Mutating a minibinder against bis(5'-nucleosyl)-tetraphosphatase

The binder covered a surface of strands and loops on the asymmetrical bis(5'-nucleosyl)-tetraphosphatase of the Bacteroidota/Chlorobiota group, where aromatic and aliphatic side chains lay among lysines and acidic residues.

Target sequence: MVLEDRSYGFVIFRINEGEIEFLLIKHKKGHWSFPKGHKNYGESEIEAATRELEEETGLKNIDIKDESISFEEKYNYHFKQKPIKKTVKYYLGQANTREIVRPDNYEVMEYTWCDFDKAKELITFDNTIEVLEDSNKIIKSLIQ

Starting binder, 77 residues: DDYELVNEETSEAKGLTIDVEKYEDDYGFIAYIVEVRKVGEEEVIAAMLIQTTYAGNGNIEVIIDPDTLDVEVNIKN

Predicted complex (target, then binder):
Amino acid sequence: MVLEDRSYGFVIFRINEGEIEFLLIKHKKGHWSFPKGHKNYGESEIEAATRELEEETGLKNIDIKDESISFEEKYNYHFKQKPIKKTVKYYLGQANTREIVRPDNYEVMEYTWCDFDKAKELITFDNTIEVLEDSNKIIKSLIQ
Amino acid sequence: DDYELVNEETSEAKGLTIDVEKYEDDYGFIAYIVEVRKVGEEEVIAAMLIQTTYAGNGNIEVIIDPDTLDVEVNIKN
């Protein structure tokens, strides 16, 4: 039996001097990705994503784009020799340039706002780069 | 980064057996493996891995939809 592992997160962008910038976080284990985590009891998927965003980055006042807009990341790994199927669902949100990121300094060690090319360079995993690419296309269509 | 098993519990509810293993790593990250079976059967019908950043809390809640048998596992605080 393959174990399921489900997380919920956000692609967060801002428009800074006309440029699309993405929020990336550096996990304690060294990889760069988008903020995400598991659901708590009684939460909807977007409520979990919103809470995890605040816990990991301090961001509260996010313009959540159409909730039907989401991006999925799927990959397999092993935990204690058991096969795991990981699914991450990311919603899309826009921050304003006055929002201050405050990493939790326990799970999230660093953050950066960066353009698409820099984000693609920093993101550790190919399946997460696909989320960046898909979200960038949607963001461009939204801001036209 | 190495997870070690720190607790294992088995419980029964609504004709199901729920096995929960709790793991901890060197940083205090916790992982739960939850496997659900029908009572008396060997086949796992739902299996989940849940990871959290908090040590010491310890509790999880397993919610089973009685109609679909979908399993949701949450951290209880």

The binder's fourth strand made backbone hydrogen bonds with target Glu4, while other binder residues reached target Lys28, Lys29, Tyr41 and Phe79. All structures and effects on binding described here were computed rather than measured. Each step mutated the reference, meaning the best design so far, and was compared with it.

1. Y3N with D25S was expected to hurt binding, and no reliable complex was modelled. Binder Tyr3 had rested on target Phe79, with a backbone hydrogen bond to Lys80, and binder Asp25 had formed a salt bridge with target Lys29. Removing the ring, the charge or both may have loosened the interface. The starting design remained the reference.

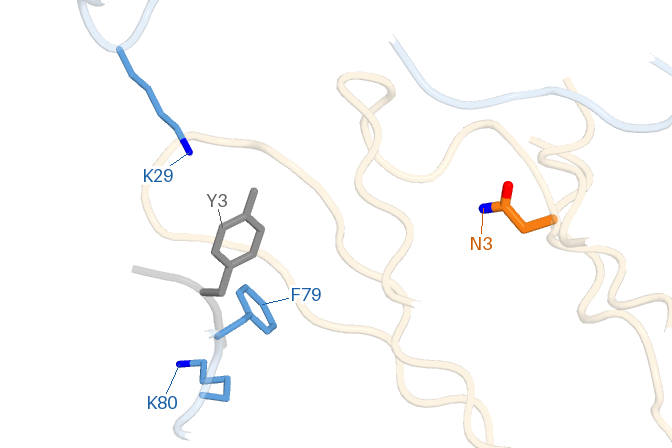
Y3N, laid onto the earlier design's pose near target Lys29, Phe79 and Lys80, with the old side chain gray, the new one orange and target residues blue. In every panel, a dashed line is a polar contact in that particular model; the description keeps to bonds found in a majority of the models.

2. The predicted effect of F29W with I50M was negative, and the binder's placement became uncertain. Binder Phe29 had lain against target Lys28 and Lys29, and binder Ile50 against target His38. The larger tryptophan may have fitted poorly beside the lysines, but its effect was not isolated. The pair was dropped.

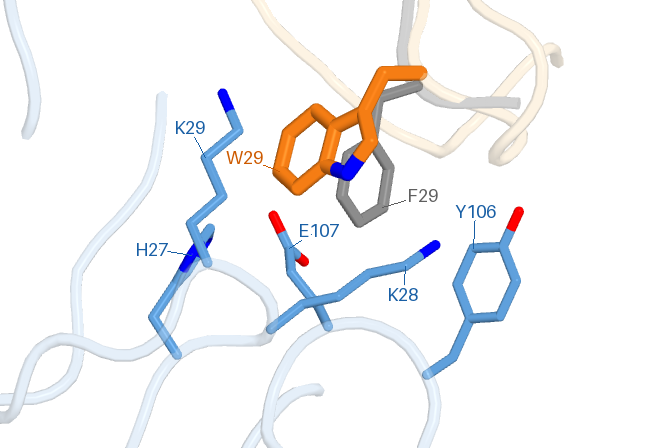
F29W near target Lys28, Lys29, Tyr106 and Glu107.

3. L49Q with E61Q was predicted to be deleterious, gave no dependable model and was discarded. Binder Leu49 had contacted target Asp5 and a hydrophobic cluster of Tyr77, Phe79 and Ile84, while binder Glu61 had touched target Tyr41. A polar amide was plausibly a poor match for that cluster.

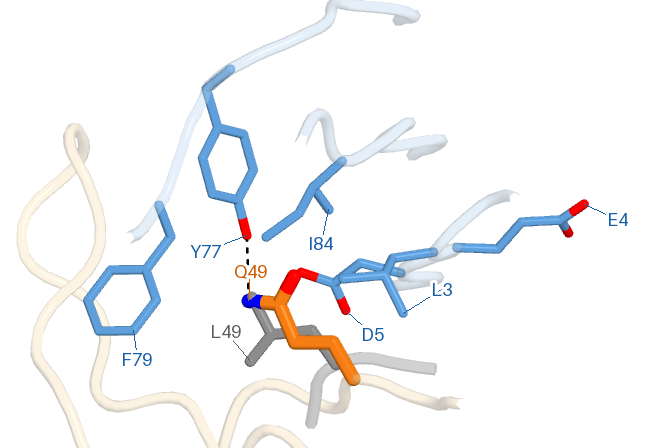
L49Q near target Tyr77, Phe79 and Ile84.

4. Combining M48K and L49R was expected to reduce affinity, and the reference stood. Binder Met48 had leaned on target Glu4, so lysine might have found a charge partner, but no trustworthy complex emerged. Arginine at position 49 would have brought a charge to the hydrophobic cluster, a likely cost.

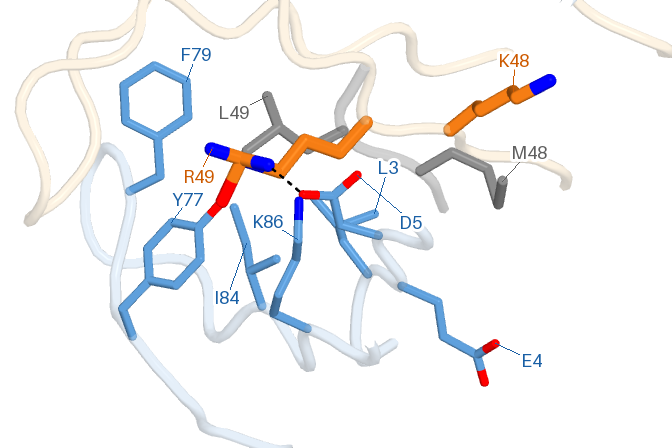
M48K and L49R near target Glu4, Tyr77, Phe79 and Ile84.

5. For L49T with E61M, the predicted effect was negative, with the binding geometry unresolved. Threonine is shorter and more polar than leucine and probably covered target Tyr77, Phe79 and Ile84 less well. The contribution of replacing binder Glu61, beside target Tyr41, could not be separated. Neither mutation was kept.

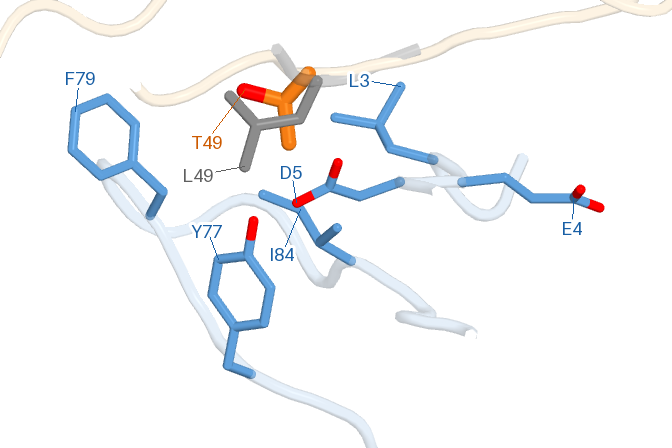
L49T near target Tyr77, Phe79 and Ile84.

6. Q51S with T52N was expected to enhance affinity greatly. In this binder loop, Gln51 had made a backbone hydrogen bond to target His38, whereas Ser51 bonded to target Asp5. Binder Asn52 only grazed target Lys29 and Glu107, where threonine had lacked a steady partner.

Elsewhere, binder Val73 gained a backbone hydrogen bond with target Tyr41, binder Glu72 settled against that residue, and binder Tyr27 reached target Lys29. Some contacts disappeared, including that of binder Glu61 with target Tyr41. The small serine may have let the binder seat differently, although credit belonged to the pair. This design became the reference.

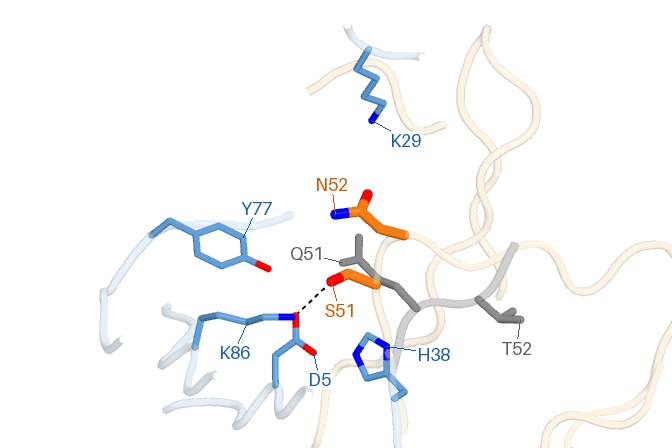
Q51S and T52N near target Asp5, Lys29 and His38.

7. Y3F with A46L was predicted to be strongly deleterious and was rejected. Binder Phe3 retained the tyrosine's contacts with target Phe79 and Lys80, and binder Leu46 lost only alanine's faint touch on target Met1. These local changes hardly explained the result, though the backbone bond between binder Val73 and target Tyr41 also vanished.

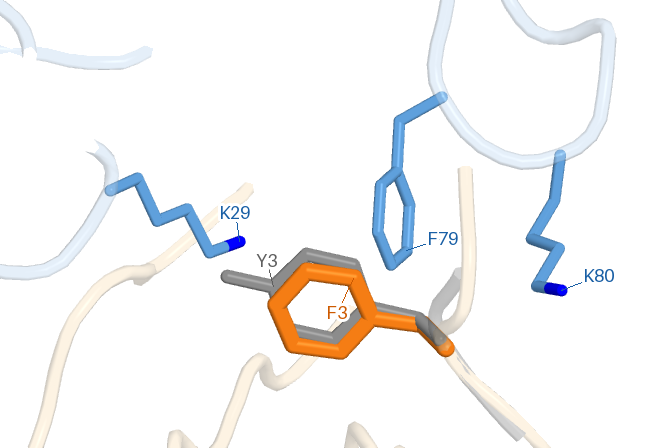
Y3F near target Lys29, Phe79 and Lys80.

8. Together, Y27H and S51T were expected to hurt considerably, leaving no reliable complex and the reference unchanged. Binder Tyr27 had packed against target Lys28 and Lys29, for which histidine offered a smaller ring. Threonine preserved the hydroxyl with which binder Ser51 had bonded to target Asp5, but its extra methyl group may have crowded the loop.

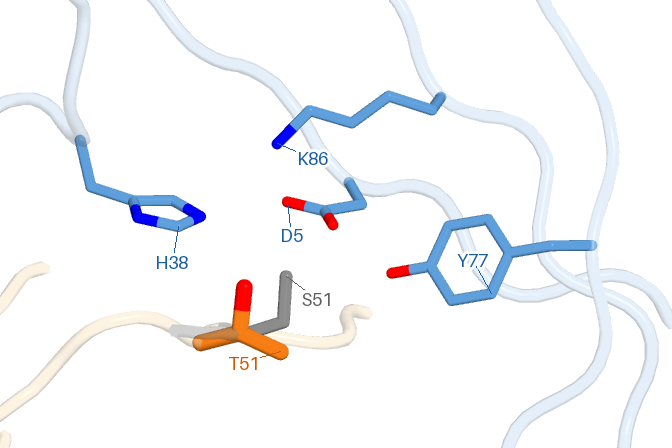
S51T near target Asp5, His38 and Tyr77.

9. The predicted effect of A46H with S51D was strongly negative. Binder His46 found no steady partner, and binder Asp51 merely brushed target Asp5 and His38. Replacing a hydrogen-bond donor with a carboxylate beside another carboxylate was probably unfavorable. Binder Tyr54 gained a backbone bond to target Glu107, but binder Val73 lost its bond to target Tyr41. The pair was set aside.

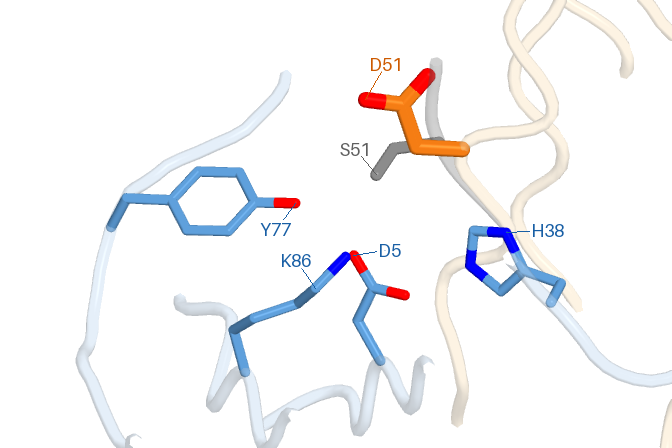
S51D near target Asp5, His38 and Tyr77.

10. I50M with V73T was predicted to be neutral, so the reference was retained. Binder Met50 lay against target His38 as isoleucine had, and binder Thr73 kept the bond to target Tyr41, which used backbone atoms. Binder Asn52 added a hydrogen bond to target Lys29. This tolerance of Met50 cast suspicion on F29W in step 2, although the reference had since changed.

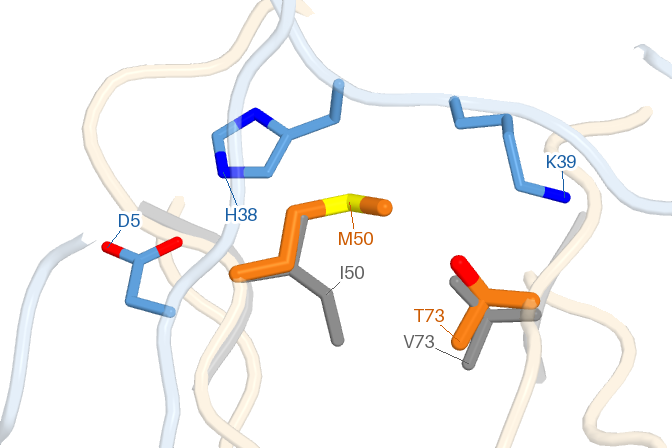
I50M and V73T near target Asp5, His38 and Lys39.

11. A47K with E72P was expected to reduce affinity sharply, yielded no credible binding geometry and was dropped. Binder Ala47 had nestled against target Met1 and Leu3, perhaps leaving little room for lysine. Binder Glu72 had formed a salt bridge with target Lys39 and touched Tyr41. Proline removed that charge and may also have distorted the strand.

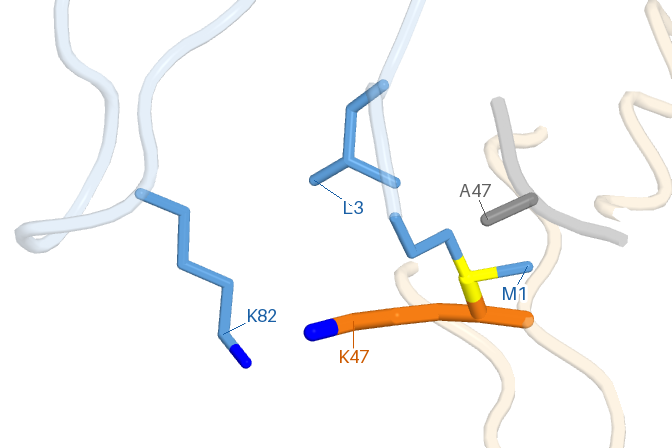
A47K near target Met1, Leu3 and Lys82.

12. Y54T with N74Q was predicted to be highly deleterious, and the complex could not be modelled with confidence. Binder Tyr54 had packed against target Tyr106, while binder Asn74 had touched target Tyr41 and hydrogen-bonded to its backbone. Losing the ring or lengthening the amide could each have spoiled the fit. The reference stood.

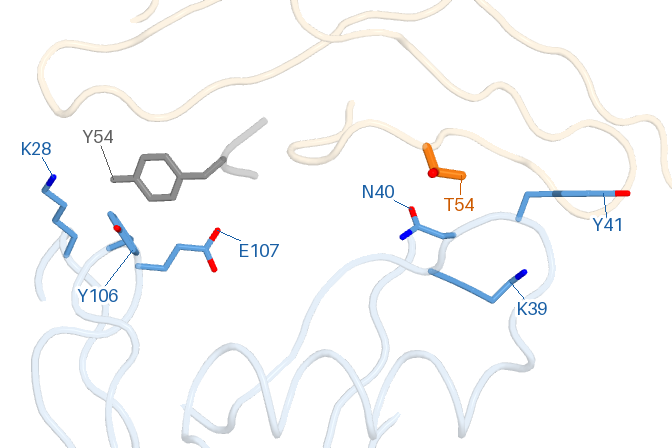
Y54T, laid onto the earlier design's pose near target Tyr41, Tyr106 and Glu107.

13. L49S with Y54E was expected to hurt and was not adopted. Binder Ser49 kept leucine's contact with target Leu3 and its backbone pairing with Glu4, even adding a hydrogen bond there, but lost Asp5, Tyr77, Phe79 and Ile84. Binder Glu54 traded packing on target Tyr106 for a position near the like-charged Glu107, and binder Val73 lost its bond to target Tyr41. New hydrogen bonds, including those from binder Ser51, apparently could not offset the lost packing and likely repulsion.

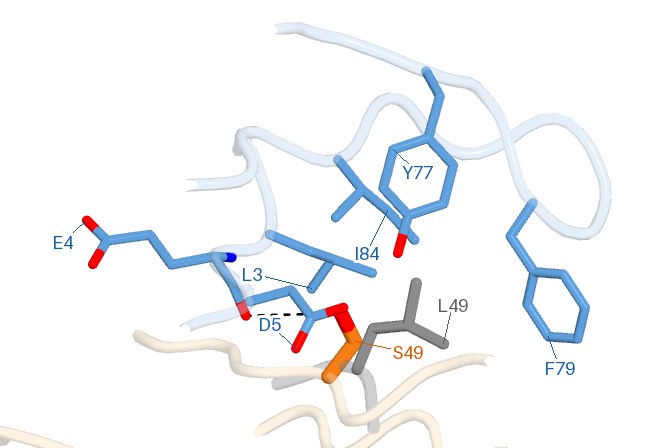
L49S near target Leu3, Glu4, Tyr77, Phe79 and Ile84.

14. The predicted effect of G56E with N74I was positive. Binder Gly56 had made no steady contact, whereas Glu56 formed a salt bridge with target Lys39. Binder Ile74 gave up asparagine's hydrogen bond but stayed against target Tyr41, whose ring should suit a nonpolar neighbor. Either mutation could have supplied the gain.

Binder Ser51 and Asn52 also gained hydrogen bonds to target His38 and the Lys39 backbone, respectively. Binder Phe29 left target Lys29 and met Tyr106, while binder Tyr27 lost its lysine contacts. The pair was carried into the reference.

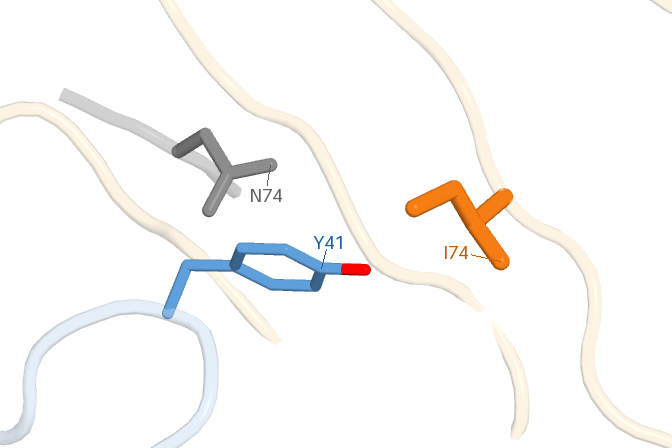
N74I beside target Tyr41, with the old binder laid onto the new pose.

15. N57H alone was predicted to be beneficial and joined the reference. Binder Asn57 had hydrogen-bonded to target Glu4, which His57 scarcely reached. Binder Leu49 gained contact with target Tyr77 and lost Asp5, while binder Glu35 lost its salt bridge to target Lys82. The contacts did not clearly explain the improvement.

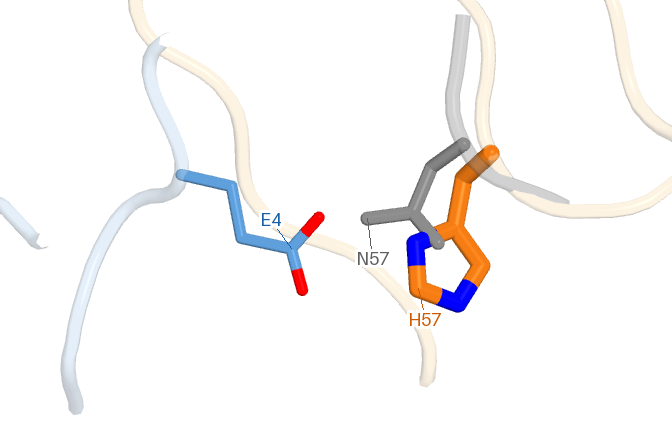
N57H beside target Glu4.

16. K38E with T53E was expected to hurt severely, produced no dependable complex and was discarded. Neither binder Lys38 nor Thr53 had held a steady target contact, so lost contacts offered no explanation. Glutamate at position 53 may have been repelled by nearby target acids such as Glu107.

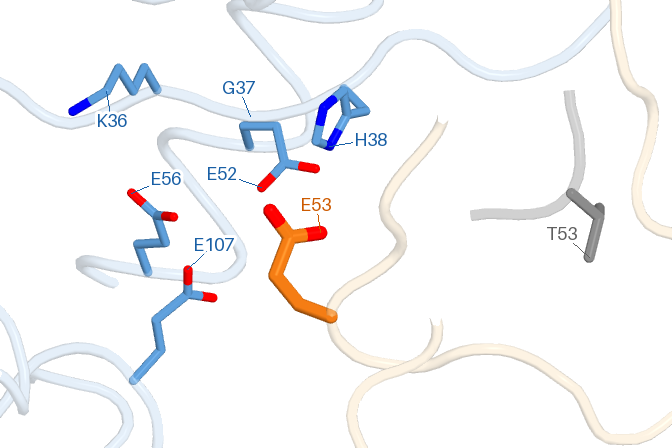
T53E, laid onto the earlier design's pose near target His38, Glu52, Glu56 and Glu107.

The best design was that of step 15, carrying Q51S, T52N, G56E, N57H and N74I. Its interface was modelled with confidence, and it was predicted to bind far better than the starting design.

Final binder: DDYELVNEETSEAKGLTIDVEKYEDDYGFIAYIVEVRKVGEEEVIAAMLISNTYAEHGNIEVIIDPDTLDVEVIIKN

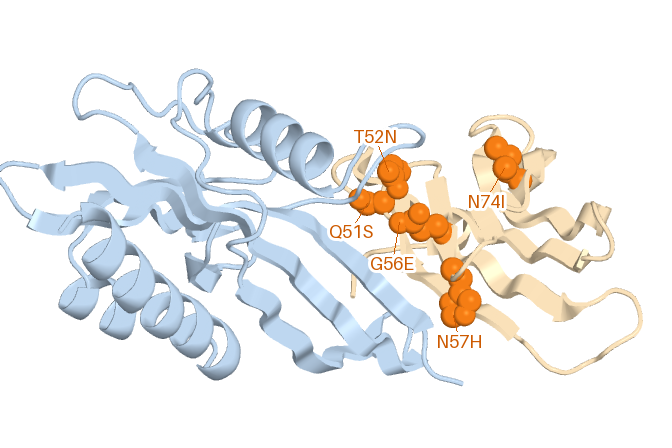
The final complex, with the target pale blue, the binder pale orange and side chains that differ from the start as orange spheres.

Because most mutations came in pairs, the preferences of individual positions remained inferences. The predictions favored a hydrophobic center, with binder Leu49 against target Tyr77, Phe79 and Ile84 and a small Ala47 against target Met1 and Leu3, both pairing through their backbones with target Glu4. Binder Tyr3, Tyr23, Ala31 and Ile33 completed the cover over target Phe79.

Along target His38 to Tyr41, the predictions favored small, uncharged polar residues at binder positions 51 and 52, and a glutamate at 56 facing target Lys39. Target Tyr41 was covered by binder Tyr54, Glu61, Ile63 and Ile74. Binder Asp25 and Phe29 supplied an acid and a ring for target Lys28, and histidine was preferred to asparagine at binder position 57.

The predictions disfavored designs with polar or charged residues at binder position 49, threonine or aspartate at 51, glutamate at 53 or 54, larger side chains at 29, 46 or 47, proline at 72, or replacements for the tyrosines at 3, 27 and 54.